Designing a minibinder against a hemerythrin-like protein

The target is a hemerythrin-like domain-containing protein from Sulfolobaceae.

Target sequence: MNTVVQRLVNDHVEEDRLLDEIRELSNDNEKKEKFQVFSRNLKYHIFLEEEILFPKLDITDPIIIELMSQHAAMWNLMALIEESYDINLLNTLSSLLKVHNAIEEANVYPRLDELELKEINEEIPEGWVPKFMEKP

Starting design: MSKPEELKKKLEELAKNNEPTSENVAERQLLLLEVFKEALKSNGKEYEEYQELFFEVKEEMHKVMRKYLQ

Predicted starting complex, target first:
Amino acid sequence: MNTVVQRLVNDHVEEDRLLDEIRELSNDNEKKEKFQVFSRNLKYHIFLEEEILFPKLDITDPIIIELMSQHAAMWNLMALIEESYDINLLNTLSSLLKVHNAIEEANVYPRLDELELKEINEEIPEGWVPKFMEKP
Amino acid sequence: MSKPEELKKKLEELAKNNEPTSENVAERQLLLLEVFKEALKSNGKEYEEYQELFFEVKEEMHKVMRKYLQ
Repeated sequence: MNTVVQRLVNDHVEEDRLLDEIRELSNDNEKKEKFQVFSRNLKYHIFLEEEILFPKLDITDPIIIELMSQHAAMWNLMALIEESYDINLLNTLSSLLKVHNAIEEANVYPRLDELELKEINEEIPEGWVPKFMEKP
Repeated sequence: MSKPEELKKKLEELAKNNEPTSENVAERQLLLLEVFKEALKSNGKEYEEYQELFFEVKEEMHKVMRKYLQ
């Protein structure tokens, strides 16, 4: 597995671990602190996929299109969770993320692993959002 | 009744209540996830039906989320 794909898989492990910890916390300040770490990591992961990695594949592939639609749903869920840390929303994000990550690892990441990919150090631009974010 | 028809019926029932609650957001997002999982197991015409349904569920979910964020 190339180092870029290994990073993506490691991101998934860390995402699931952090979100499980957040779901077990009872203190809102502790939830906020850990959720800020989680959301920063997930937002950067989504940015790498949508701006750098998925464009190297066939972006008309329905599976990739649906995964990008799920990125927008995650982005919206993260914004809602920052308002209240509602357990129903946290559980929903956890369920979405687990299925999303499993599909990426089974269906998309093997295709990325066939590519010669260089280490990525790009910073997320200020104000960047996923491709399928709905505009008002 | 086929699986796509069954899931469409679930959407129609959910759409009767568009209040911006966490439960309504969760129900729609989980239905969207179920449609995605079924689409991956399908092919041909059934896959096309799931793609259309996925779009319909996504639009309904976004309506509730927009109200929630206001």

The starting design is a helical minibinder of 70 residues, and the model cannot place it on the target with any certainty. It serves as the first working design, the best so far, from which each variant is made and against which it is judged. All structures and outcomes here are computer predictions of how the two proteins might meet, and none is measured. Mutations always refer to the binder.

1. A26I and F36L in helix 2, with M65F and L69A in helix 3, come out behind in the prediction. The mutations shift hydrophobic bulk around, adding it at 26 and 65 and removing it at 36 and 69. Neither design has a dependable pose, so the loss cannot be traced to any contact. The starting design stays.

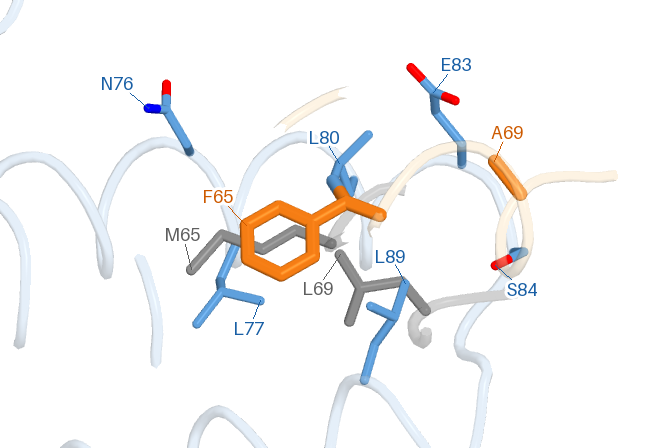
M65F and L69A near target N76, L77 and L80, with the old binder laid onto the new pose, old side chains in gray, new ones in orange and target residues in blue. Each close-up shows one of several predicted models, with close polar atoms joined by dashes; only those that persist from model to model count as bonds in the text.

2. The variant carrying A26K, F54T, H62R and L69W scores below the working design. It adds positive charge to both helices, replaces an aromatic ring with a small polar side chain at 54, and puts a bulky indole at 69. Its placement remains uncertain, and the four effects cannot be separated.

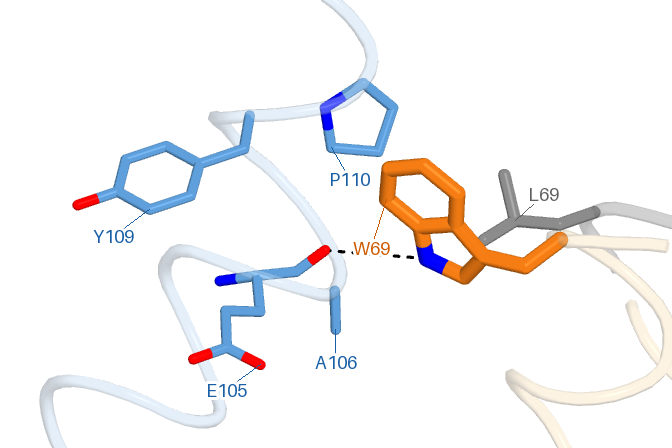
L69W near target E105, A106, Y109 and P110, with the old binder laid onto the new pose.

3. K58R, in helix 3, leaves predicted affinity about the same. Arginine keeps the charge of lysine and offers more hydrogen-bond donors, but neither side chain has a reliably modelled partner here. The mutation is not kept.

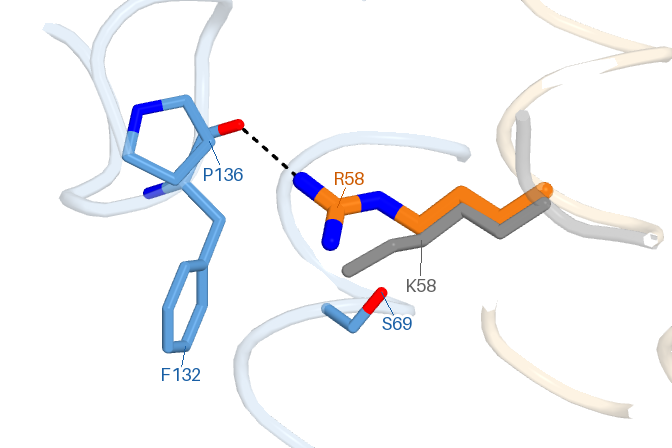
K58R with target S69, F132 and P136.

4. With Y68N, the binder is less likely to bind, by the model. Near the end of helix 3, a large aromatic side chain gives way to a short amide that favors helices less. Lost surface or a weaker helix could be responsible, though there are no trustworthy contacts to test either idea.

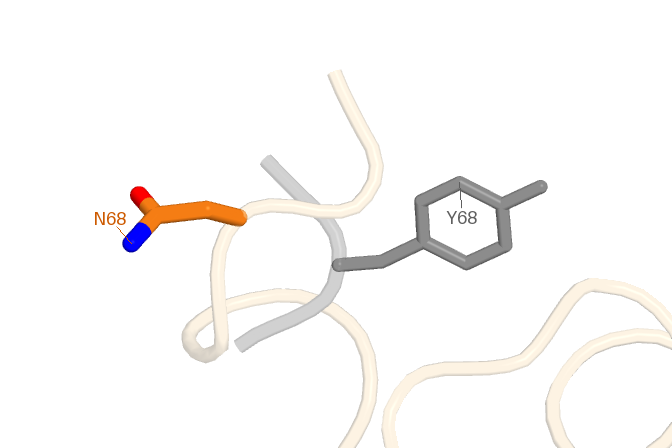
Y68N, with the old binder laid onto the new pose and no target residue close enough to draw.

5. Predicted affinity decreases when S22D, V25F, Y47H and F54W are combined. Helix 2 gains an acid and a phenyl ring, while helix 3 has one ring made smaller and another larger. The binder still finds no definite site, which leaves the cause open.

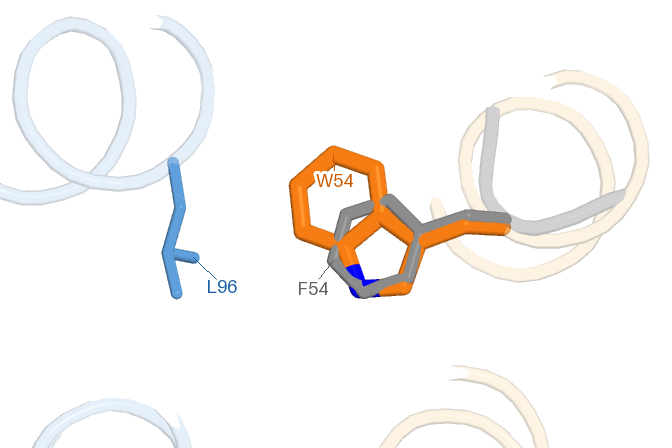
F54W near target L96, with the old binder laid onto the new pose.

6. L33F, in the middle of helix 2, falls behind in the prediction. The position stays hydrophobic, but its side chain becomes larger and flatter. A ring needs a surface that fits it, and the model establishes no such fit.

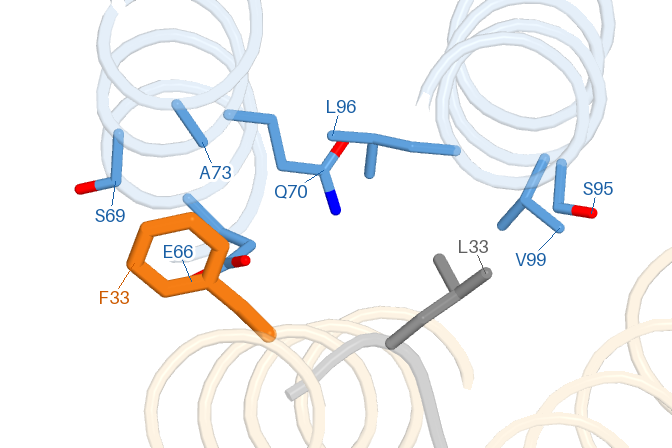
L33F with target E66, S69, Q70, S95, L96 and V99.

7. S22F scores below the working design. At the start of helix 2, it trades a small hydroxyl for a large nonpolar ring. Serine in such a place can cap a helix or hydrogen-bond to a partner, and phenylalanine's side chain does neither. Without a settled pose, this explanation is only a possibility.

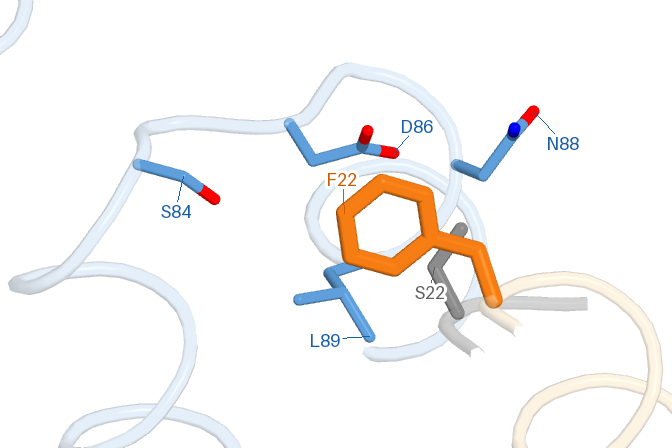
S22F with target S84, D86, N88 and L89.

8. R66L comes out about level in the prediction. Removing a positive charge from helix 3 and adding a hydrophobic side chain leaves the binder's position as uncertain as before. The working design keeps R66.

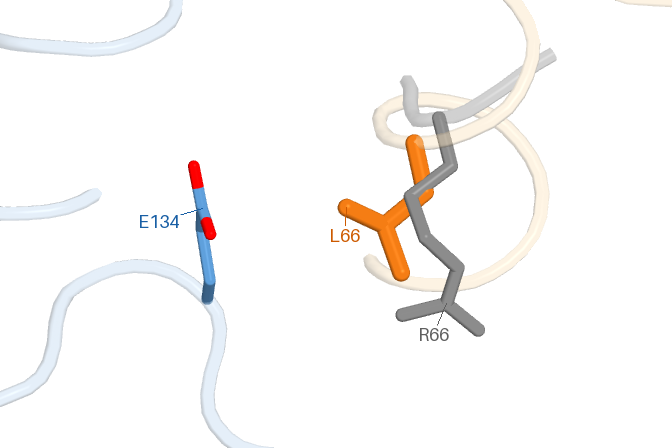
R66L with target E134.

9. E23R makes the binder less likely to bind, by the model. It reverses a charge in the first turn of helix 2, where an acid usually suits the helix dipole better than a base. That may contribute, but no reliable contact accounts for the result.

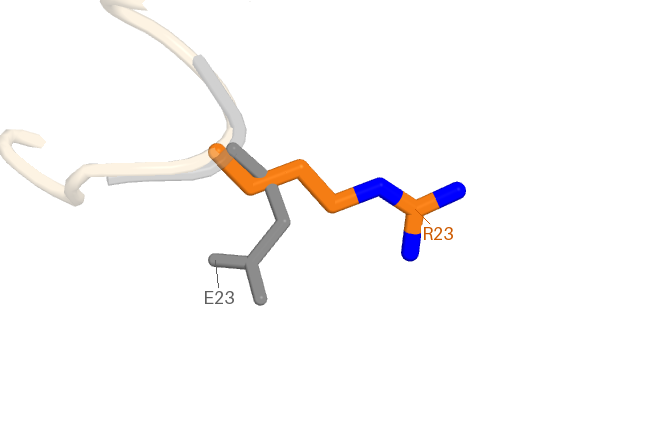
E23R, with the old binder laid onto the new pose and no target residue close enough to draw.

10. With M65F alone, predicted affinity decreases. A flexible methionine in helix 3 becomes a rigid ring, and the pose stays unresolved. This isolates one mutation from variant 1 and shows that it is unfavorable by itself, although it does not clear the other three.

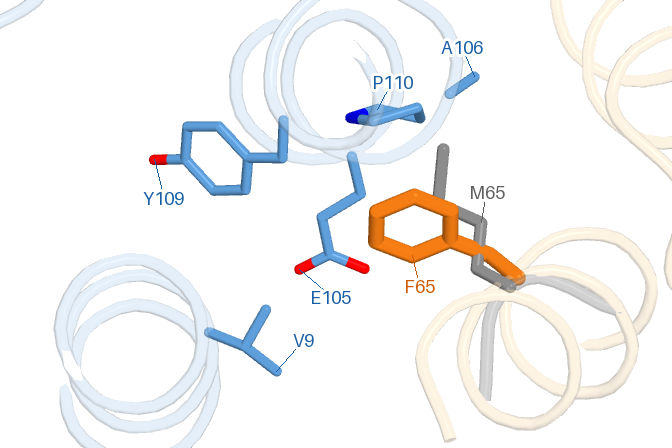
M65F near target V9, E105, A106, Y109 and P110, with the old binder laid onto the new pose.

11. L30H comes out behind in the prediction. A polar imidazole replaces a leucine that is well suited to helix 2. Neither residue has a dependable target contact, so the reason is unclear, and the starting design remains the working design.

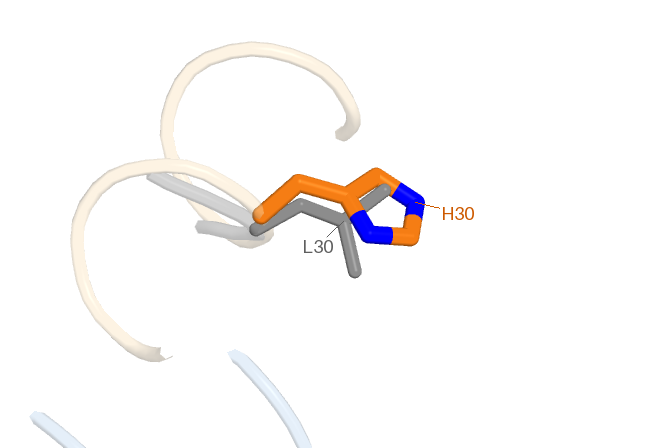
L30H, with the old binder laid onto the new pose and no target residue close enough to draw.

12. L33N, F55Y, K58R and H62F together score far above the working design. Where there were no reliable contacts, the model now places helices 2 and 3 firmly against a largely helical face of the target. In helix 2, N33 hydrogen-bonds to target S95 and rests against target V99, using an amide that leucine lacked. In helix 3, Y55 lies against target K135 and P136. R58 packs and hydrogen-bonds with target S69, and also bonds to the backbone of target S69, F132 and E134, bridging a helix and the C-terminal loop. F62 covers target A72 and A73, whose small side chains plausibly leave room for a nonpolar ring. K58R alone changed little in variant 3, so any benefit from it seems to need the other mutations. No single one can take the credit, and all four enter the new working design.

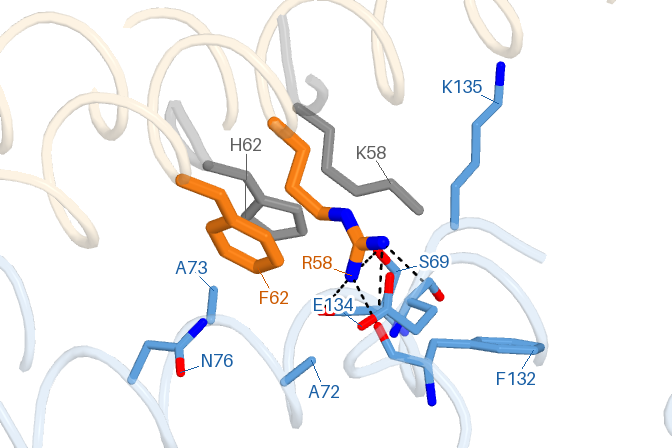
K58R and H62F with target S69, A72, A73, F132 and E134.

13. The combination of L40S, F54L, R58N and L69V falls far behind in the prediction. In the working design, L40 nestles against target I63 and I103, F54 against target E66 and S69, and L69 against target L80. Each mutation shortens a side chain. Serine offers little to a pair of isoleucines, and asparagine probably cannot span the distance that R58 covers between target S69 and the loop. The defined pose disappears, perhaps because several supports go at once, and the variant is dropped.

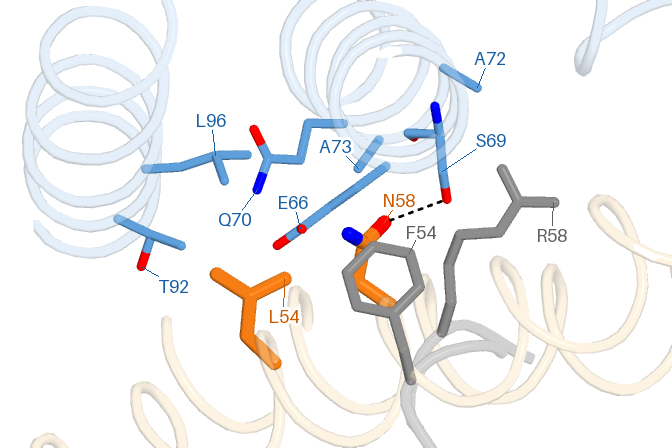
R58N and F54L with target E66, S69, Q70, A72 and A73.

14. Predicted affinity decreases sharply with S22R, Q29K, Y47F and Y55V. Before the change, S22 hydrogen-bonds to target D86 and N88 and touches target L89, while Q29 lies along target T92 and L96. Y47 rests on target P62 and hydrogen-bonds to target E66, and Y55 meets target K135 and P136. Afterward the model can no longer place the binder reliably. Arginine may be too long for the serine's niche, lysine brings charge beside a leucine, phenylalanine lacks the bonding hydroxyl, and valine has little reach. Any of these could contribute.

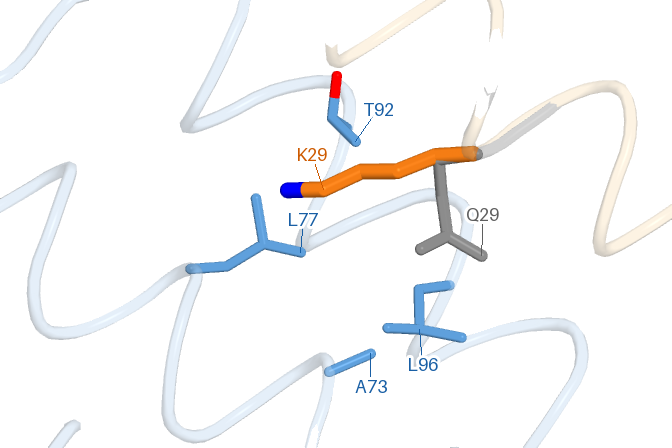
Q29K with target A73, L77, T92 and L96, the variant laid onto the earlier design's pose.

15. The variant with A26I, Q29E, Y47F and F54L is much less likely to bind, by the model. A26 only grazes target T92, so isoleucine could add packing there but could also crowd the helices. Q29E puts a charge next to target L96, Y47F again removes the hydroxyl that bonds to target E66, and F54L takes the ring away from target E66 and S69. No well-defined pose survives. Either charge at 29 has now accompanied a large loss, which suggests a preference for a neutral residue, though Y47F is present in both cases.

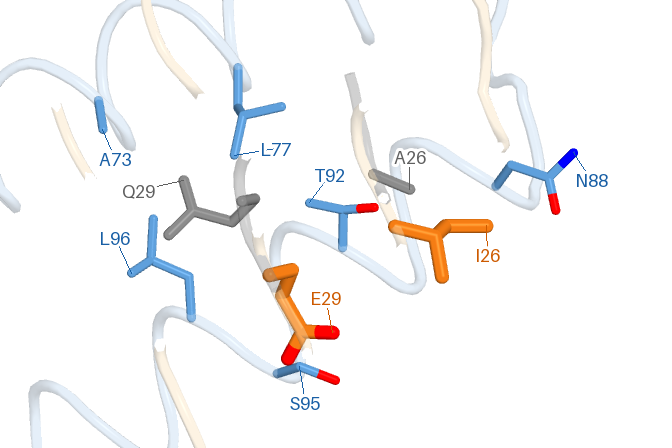
Q29E and A26I with target N88, T92, S95 and L96.

16. Q29K, F36H, M65L and Y68S together score far below the working design. Besides placing lysine by target T92 and L96 again, they alter a broad area of packing. F36 sits among target E66, L67, Q70 and I103, M65 lies across target N76, L77 and L80, and Y68 covers target L80 and L89. Histidine is more polar than phenylalanine, leucine is shorter and less adaptable than methionine, and serine has no ring. The placement becomes uncertain, plausibly through loss of hydrophobic fit, and the working design is unchanged.

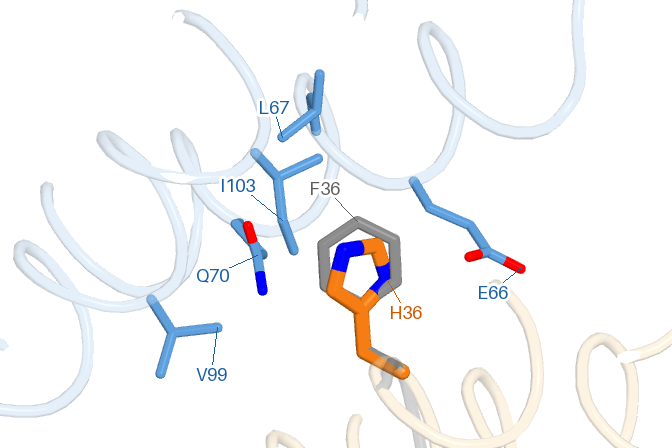
F36H with target E66, L67, Q70, V99 and I103, the variant laid onto the earlier design's pose.

17. With V25I, predicted affinity increases. Near the start of helix 2, valine already packs against target L89, and isoleucine keeps that partner while adding a methylene group. It may fill the space beside the leucine more completely. Over in helix 3, Y55 gains a hydrogen bond to target S69, so a small adjustment of the whole interface may also help. V25I is kept.

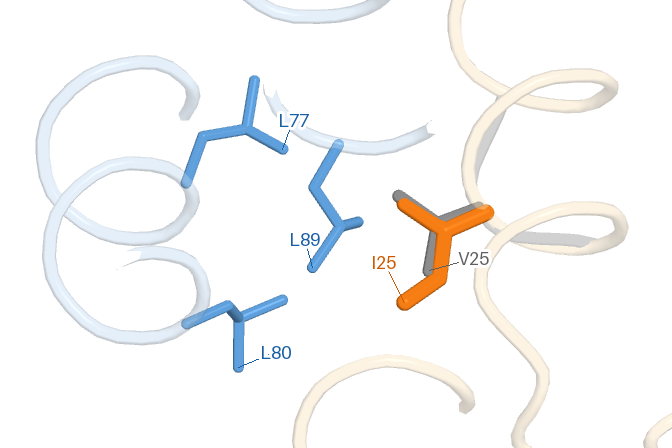
V25I with target L77, L80 and L89.

Variant 17 is the best design overall. It carries V25I, L33N, F55Y, K58R and H62F, has a confidently modelled interface, and comes out far ahead of the start in the prediction.

Final design: MSKPEELKKKLEELAKNNEPTSENIAERQLLLNEVFKEALKSNGKEYEEYQELFYEVREEMFKVMRKYLQ

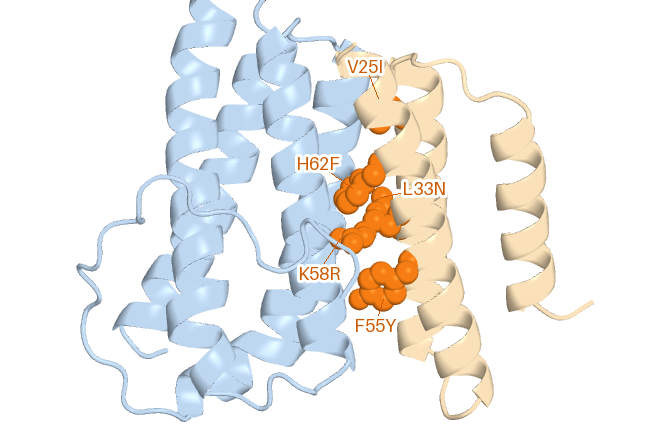
The whole final complex, with the target in pale blue, the binder in pale orange and side chains that differ from the start as orange spheres.

The predictions favor a binder that lays two helices across this target and covers its hydrophobic patches with fitted nonpolar side chains. Binder I25, M65, Y68 and L69 cover the patch formed by target L77, L80 and L89. Binder F36 and L40 cover the region around target I63, L67 and I103, with K37 alongside on target V99. The aromatic binder residues F54 and F62 lie over the small target residues S69, A72 and A73, and the neutral binder Q29 lies over target T92 and L96.

Around this packing, the favored design supplies hydrogen bonds of suitable reach. The binder's short S22 meets target D86 and N88, its E23 meets target N88, and its N33 meets target S95. Binder tyrosines 47, 55 and 68 bond to target E66, S69 and S84 respectively, while the long binder R58 links the backbones of target S69 and F132.

The predictions disfavor shortening the binder's packing residues or R58, charging position 29 and removing the Y47 hydroxyl, although these changes were tested only in groups. S22F, E23R, L30H, L33F, M65F and Y68N are each disfavored alone, but only in the starting design, whose pose is uncertain. The one isolated predicted gain, V25I, comes from modestly enlarging a side chain that already touches the target.